Engineer: The target is the mRNA interferase HigB from Alphaproteobacteria: MNVIAKSALVNFWNSLPKGAPRETAEAAMTEWYATASKANWSNFSELKKTFNSADIVAGNKVIFDVGGNKYRIVGLVAFRSKRIFVLFVGTHAEYDAIDVKEL

The starting nanobody, numbered sequentially along its chain, is: EVQLVESGGRLVRTGGSLRLSCAASGYTFSYQAMGWFRQAPGKEREVVAAISSSGGSTWYADSVKGRFTISRDNAKNTVYLQMNSLKPEDTAVYYCARGVGMYTWPGYAELVAYWGQGTQVTVSS

Structure prediction before any mutation:
């Protein structure tokens, strides 16, 4: 999939305190990015085989659990054009404070 | 319901300046990226500028870079386009657009959720 864009992930982990928090987020999100970039999903069922913990919500928004329960990525997944638009990157707590339907 | 209401479009001379405003309502304004698009007669609608939900990231089309500035005031639910050094080729209907998500990814129609009605800008020679 064409992930648009890695800079949202990079900006997120650089916003974390230097040391283990930043390094953990960087590793988890680099792995997510590499896996999603190599994938070629035609539908959510195929996506869920790659990311078993992913959920889909209204409007083709997919919620990815990243780094176990630590981080969330919300992507708009355009299966026909093979694109993922990154709409949100944050901690689990930051994700719980938003309404994903409003993204 | 989501509403986007543009204002400030008018006739100006070449080299002039103009500020457009877009008042937004019916949603949590601070969660979405916003953009300005324009459409000249007989042409496709094109993205002019975009701004992230926080205002921390902006993007500009090459044709307007250095002349136009997008900004937002989340307390007033308003996005602005400051247009300087206007040229006849800037003549168009300007549309406010609400994006999908918190970030700007310009050039992707999939990421425009709502459009305003537009405001006419005319630049005379």
């Amino acid at each position: 999939m064409n992930v648009i864009a890695k800079s949202a992930l990079v900006n997120f982990w650089n916003s974390l305190p230097k040391g283990a928090p930043r390094e953990t987020a960087e590793a988890a999100m680099t792995e997510w990015y590499a896996t999603a970039s190599k994938a070629n999903w035609s539908n959510f069922s195929e996506l869920k085989k790659t990311f078993n913990s992913a959920d889909i919500v209204a409007g083709n928004k997919v919620i990815f659990d990243v780094g176990g329960n630590k981080y969330r990525i919300v992507g708009l997944v355009a299966f026909r054009s093979k694109r993922i638009f990154v709409l949100f990157v944050g901690t689990h707590a930051e994700y719980d404070a938003i309404d994903v339907k409003e993204l | 319901e989501v509403q986007l209401v543009e204002s400030g479009g008018r006739l100006v001379r070449t080299g002039g300046s103009l500020r457009l405003s877009c008042a937004a309502s019916g949603y949590t304004f601070s969660y979405q990226a916003m953009g300005w698009f324009r459409q000249a007669p007989g042409k496709e609608r094109e993205v002019v500028a975009a701004i992230s939900s926080s205002g921390g990231s902006t993007w500009y089309a090459d044709s307007v870079k250095g002349r136009f500035t997008i900004s937002r005031d989340n307390a007033k639910n308003t996005v602005y386009l400051q247009m300087n050094s206007l040229k006849p080729e800037d003549t168009a209907v300007y549309y406010c657009a609400r994006g999908v998500g918190m970030y700007t990814w310009p050039g992707y129609a999939e990421l425009v959720a709502y459009w305003g009605q537009g405001t006419q800008v005319t630049v005379s020679s």

Analyst: Every outcome here is computed from predicted structures, with neither structure nor binding measured.

Engineer: What does Arg98Ser + Val100Leu do in the binder's CDR3?

Analyst: It is predicted to be harmful, so the start remains the running best. Binder Arg98 hydrogen-bonds to the backbone of target Glu102, and binder Val100 rests against target Leu87. The variant has no reliable placement, but serine is probably too short to keep that bond.

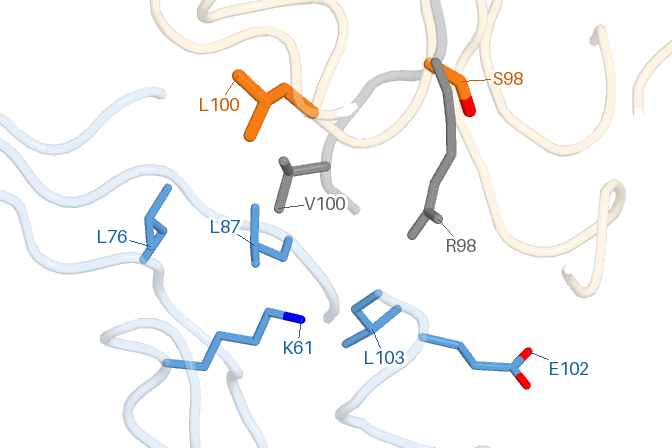
Arg98Ser + Val100Leu is overlaid on the earlier pose, with old side chains gray, new ones orange, and target residues, including Leu87 and Glu102, blue. Each close-up shows one of several predicted models, with close polar atoms joined by dashes; the text follows the consensus of the predictions, so the two can differ.

Engineer: What about Thr28His + Met102Phe?

Analyst: That variant is less likely to bind, by the model. Thr28 in CDR1 hydrogen-bonds to target Glu102, while binder Met102 pairs backbones with target Leu87 and lies against Phe88 and Leu103. Rigid rings may fit these sites poorly, though their contacts are unresolved.

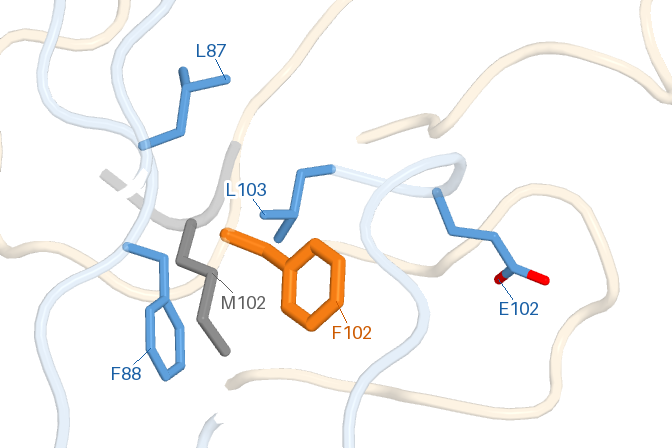
Met102Phe is shown with target Leu87, Phe88 and Leu103.

Engineer: And Gly101Thr + Trp105Arg?

Analyst: This pair is predicted to be harmful. Binder Gly101 only grazes target Leu87 and Leu103, but binder Trp105 covers target Ile4, Ala5, Ala8 and Phe85 and hydrogen-bonds to the Ile4 and Val86 backbones. No dependable pose emerges. A charge may suit that nonpolar patch badly, or threonine may strain the loop.

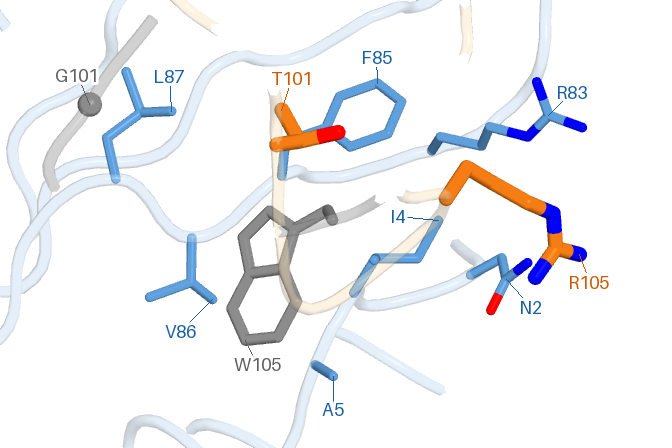
Gly101Thr + Trp105Arg is overlaid on the earlier pose near target Ile4, Phe85 and Leu87.

Engineer: How does Val100Met + Tyr108Val fare?

Analyst: By the model, it is less likely to bind. Binder Tyr108 spans target Ile4, Arg83 and Phe85, all in strands. Valine probably covers less of that surface, while methionine adds length beside target Leu87. With the placement uncertain, neither can be singled out.

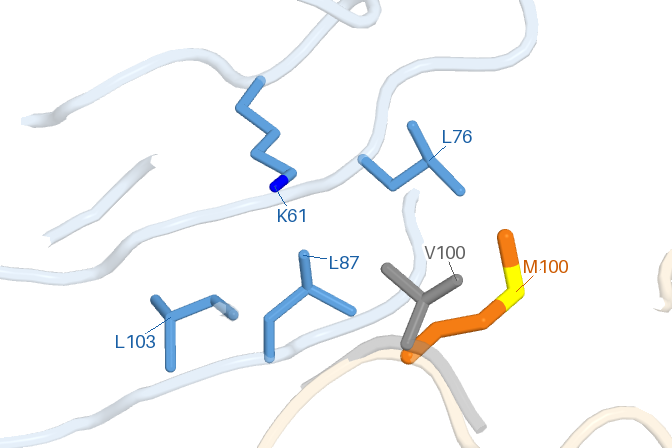
Val100Met is overlaid on the earlier pose beside target Leu76, Leu87 and Leu103.

Engineer: What happens with Gly101Tyr + Trp105Gln?

Analyst: The substitutions are predicted to be harmful. The new contacts are unclear, but glutamine lacks the broad ring that lies on target Ile4 and Ala5, and tyrosine may crowd the space by target Leu87.

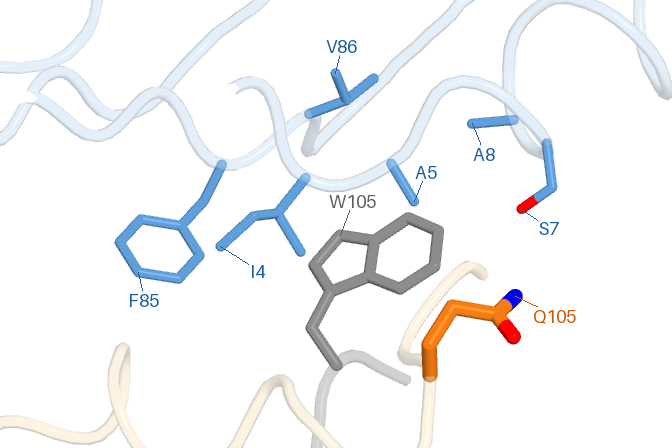
Trp105Gln appears with target Ile4, Ala5, Ala8 and Val86.

Engineer: And Met102Gly + Leu111Ile?

Analyst: Binding is less likely, by the model. Glycine removes the side chain that meets target Phe88 and Leu103, and isoleucine reshapes the one on target Phe85. Lost packing or a looser loop could be responsible, though there is no trustworthy pose to check.

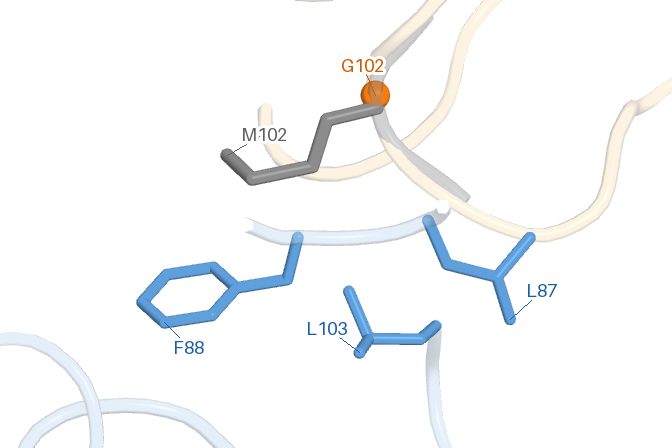
Met102Gly is drawn beside target Leu87, Phe88 and Leu103.

Engineer: What does Val100Arg + Gly101Met give?

Analyst: It is predicted to be harmful. Two long side chains replace small ones beside target Leu87, and the binder is not placed with confidence. Crowding is plausible, as is a need for glycine's backbone freedom.

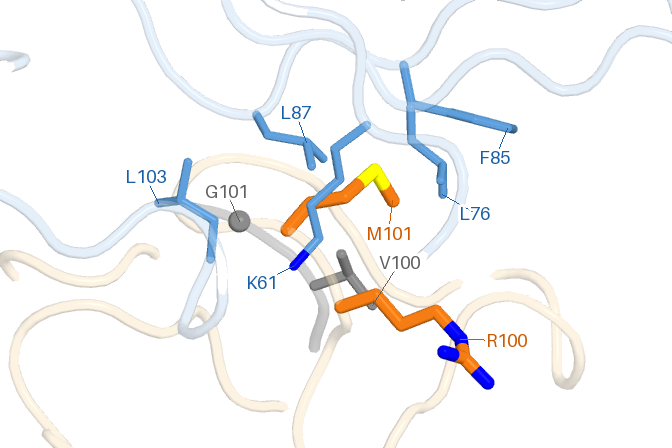
Val100Arg + Gly101Met is overlaid on the earlier pose near target Lys61, Leu76 and Leu87.

Engineer: How about Tyr103Phe + Tyr108His?

Analyst: The model makes it less likely to bind, so the start is still the running best. Binder Tyr103 nestles against target Ala8, Val86, Leu87 and Phe88 and hydrogen-bonds to the Val89 backbone. The variant's pose is uncertain, but phenylalanine lacks the hydroxyl for that bond, and histidine offers a smaller ring at 108.

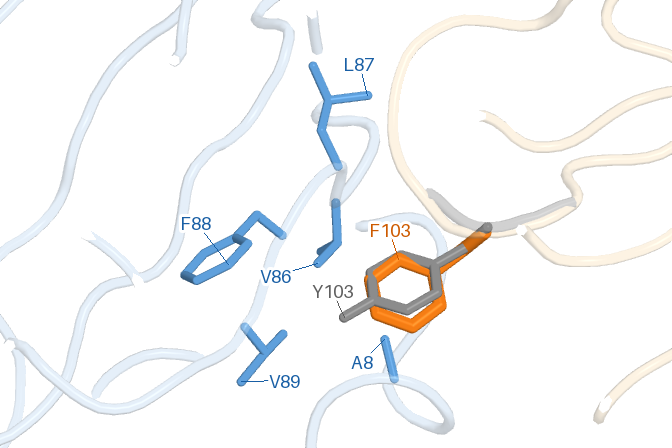
Tyr103Phe is shown with target Ala8, Phe88 and Val89.

Engineer: What comes of Val100Lys + Met102Ile?

Analyst: The pair is predicted to be helpful and gives the new running best. Binder Lys100 only brushes target Leu76, Leu87 and Leu103, whereas valine sits against Leu87. Binder Ile102 keeps the backbone bond to target Leu87 and the Phe88 contact, but loses the packing on Leu103. These contacts don't explain the gain.

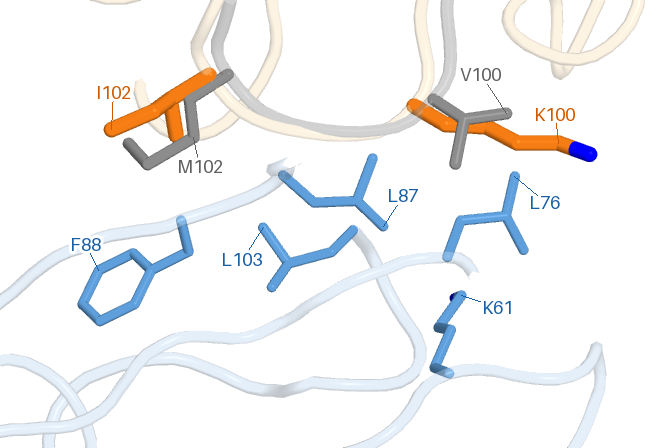
Val100Lys + Met102Ile appears among target Leu76, Leu87, Phe88 and Leu103.

Engineer: From there, what does Lys100Pro + Trp105Tyr do?

Analyst: It is far less likely to bind, by the model, and is dropped. In the running best, Trp105 lies on target Ile4, Ala5 and Ala8 and bonds to the Val86 backbone. The variant has no reliable pose. Binder Lys100 offers little contact to lose, but proline could distort CDR3; this trial cannot separate that from the ring change.

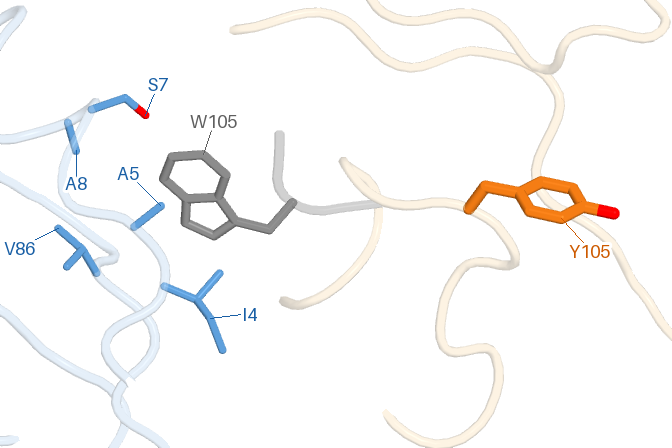
Trp105Tyr is overlaid on the earlier pose by target Ile4, Ala5 and Val86.

Engineer: And Gln32Ser + Trp105Tyr?

Analyst: This one is more likely to bind, by the model, and both substitutions carry forward. Binder Tyr105 contacts target Ile4, Ala5 and Val86, giving up Ala8 but hydrogen-bonding to the Ala5 backbone as well as that of Val86. In CDR1, Ser32 loses glutamine's bond to the target Glu102 backbone and hardly reaches that residue. Neither earns the credit alone, but tyrosine can evidently fit, which casts suspicion on proline in the previous trial.

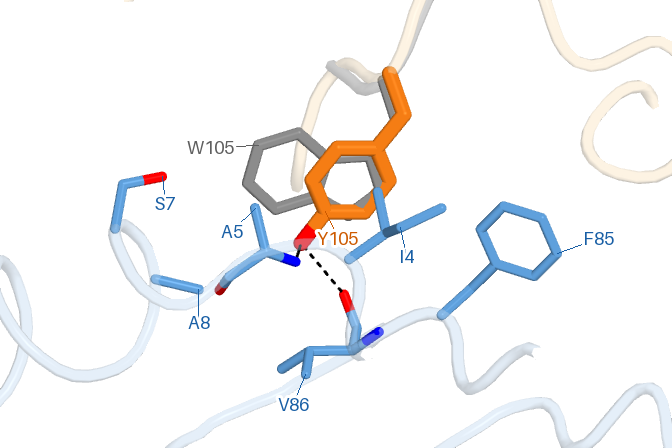
Trp105Tyr is drawn with target Ile4, Ala5, Ala8 and Val86.

Engineer: What about Tyr105Asp + Leu111Val?

Analyst: That is predicted to be very harmful. No convincing placement results. Aspartate probably mismatches the nonpolar side chains and backbone carbonyls around target Ile4, Ala5 and Val86, and valine may fall short of target Phe85, which leucine reaches.

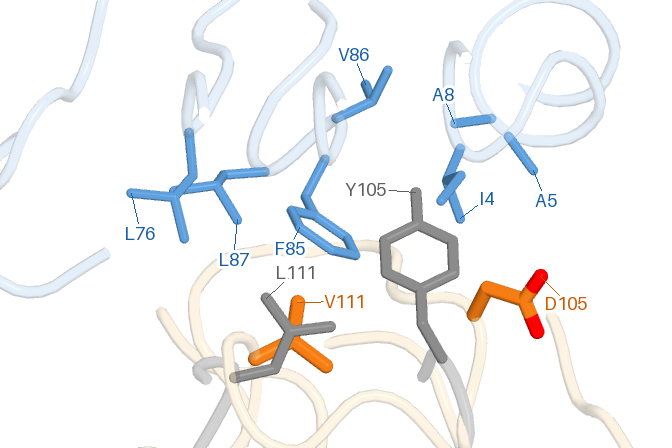
Tyr105Asp + Leu111Val is shown near target Ile4, Ala5, Phe85 and Val86.

Engineer: How does Ile102Thr + Tyr108His compare?

Analyst: By the model, it is much less likely to bind than the running best. Binder Thr102 keeps the backbone pairing with target Leu87 and adds another hydrogen bond to that backbone, but loses the packing on Phe88. Binder His108 retains target Phe85 while losing Ile4 and Arg83. The added bond apparently cannot repay the lost packing.

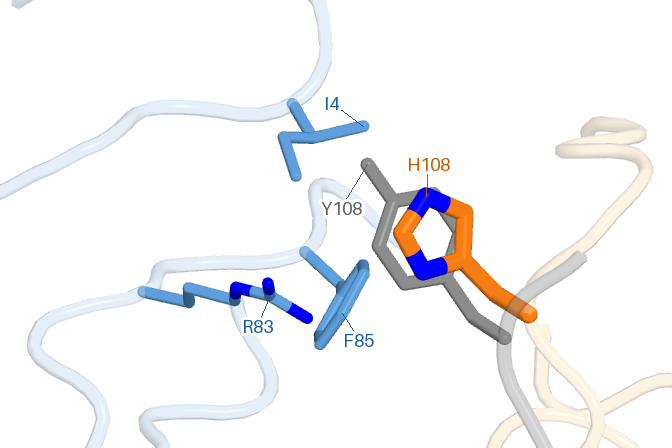
Tyr108His appears beside target Ile4, Arg83 and Phe85.

Engineer: And Tyr31Phe + Ile102Met?

Analyst: Together they are predicted to be helpful, and the variant becomes the running best. Phe31 in CDR1 gives up the hydrogen bond to the target Ala97 backbone but stays against target Ile98, Asp99 and Glu102. Restored binder Met102 regains target Leu103 while keeping Phe88 and the Leu87 backbone bond. That reach may help, though its effect isn't isolated.

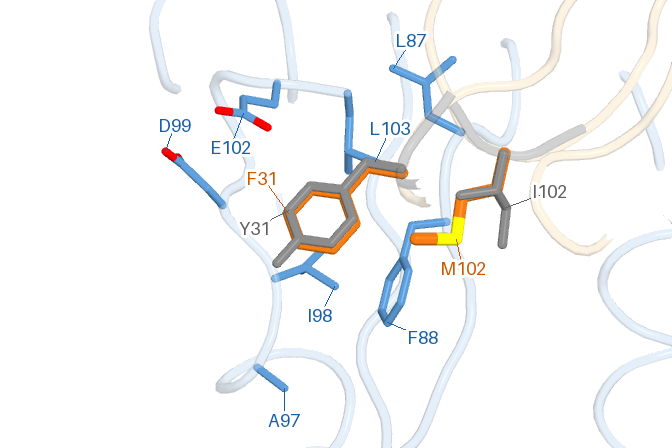
Tyr31Phe + Ile102Met is drawn with target Phe88, Ala97, Ile98, Glu102 and Leu103.

Engineer: What does Tyr105Asp + Tyr108His do?

Analyst: Binding becomes far less likely, by the model. Both binder tyrosines touch target Ile4, with Tyr105 also on target Ala5 and Val86, and Tyr108 on target Arg83 and Phe85. The new contacts are unresolved, but smaller, more polar residues presumably cover this surface poorly.

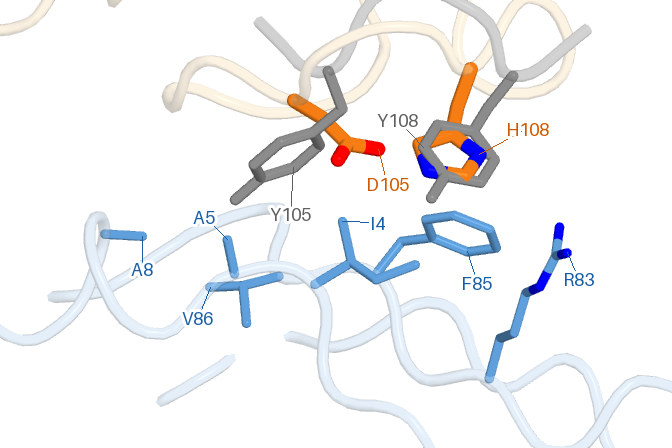
Tyr105Asp + Tyr108His is shown with target Ile4, Arg83, Phe85 and Val86.

Engineer: How about Thr28Lys + Gly101Phe?

Analyst: It is predicted to be very harmful, so the running best stands. Binder Thr28 bonds to target Glu102 through both backbone and side chain, a geometry lysine may not match despite its complementary charge. Phenylalanine may crowd target Leu87 and Leu103, which glycine just skims. Without a dependable pose, both remain inferences.

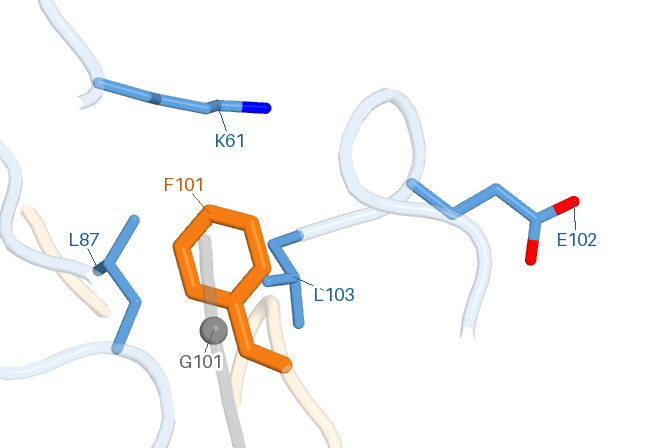
Gly101Phe appears near target Leu87, Glu102 and Leu103.

Engineer: Which design is best overall?

Analyst: The one carrying Tyr31Phe + Gln32Ser + Val100Lys + Trp105Tyr, which is far more likely to bind than the start, by the model. Its sequence is: EVQLVESGGRLVRTGGSLRLSCAASGYTFSFSAMGWFRQAPGKEREVVAAISSSGGSTWYADSVKGRFTISRDNAKNTVYLQMNSLKPEDTAVYYCARGKGMYTYPGYAELVAYWGQGTQVTVSS

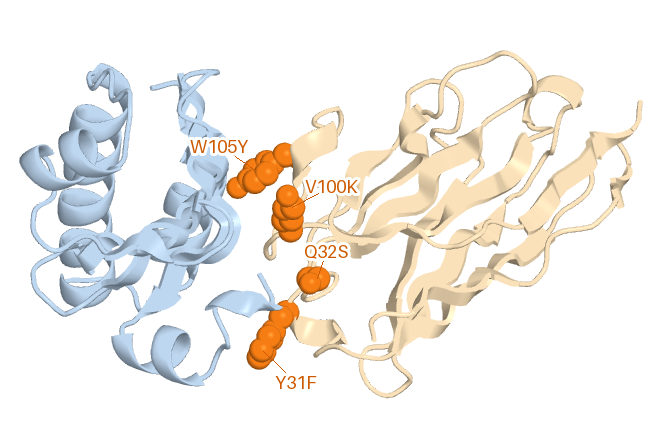
The whole final complex shows the target in pale blue and the binder in pale orange, with side chains that differ from the start as orange spheres.

Engineer: What does this target want from a binder?

Analyst: The predictions favor a CDR3 that covers the target's strands with aromatic and nonpolar side chains while hydrogen-bonding to their backbone. In the confidently modelled final interface, binder Met102 pairs with target Leu87 and reaches Phe88 and Leu103. Binder Tyr103 and Tyr105 combine ring packing with bonds to the target backbone, the former at Val89 and the latter at Ala5 and Val86. Binder Tyr108, Glu110 and Leu111 gather on target Phe85, with Glu110 forming a salt bridge to target Arg83. Binder Thr28 and Arg98 hydrogen-bond to the target's helical Glu102, and the binder's Phe31 ring lies against it.

The predictions also favor keeping binder Gly101, and they accommodate lysine at 100 and serine at 32. They disfavor variants with nonaromatic residues at 105, smaller ones at 108, glycine, threonine or phenylalanine at 102, or proline at 100. Because the substitutions come in pairs, each preference for a single position remains an inference.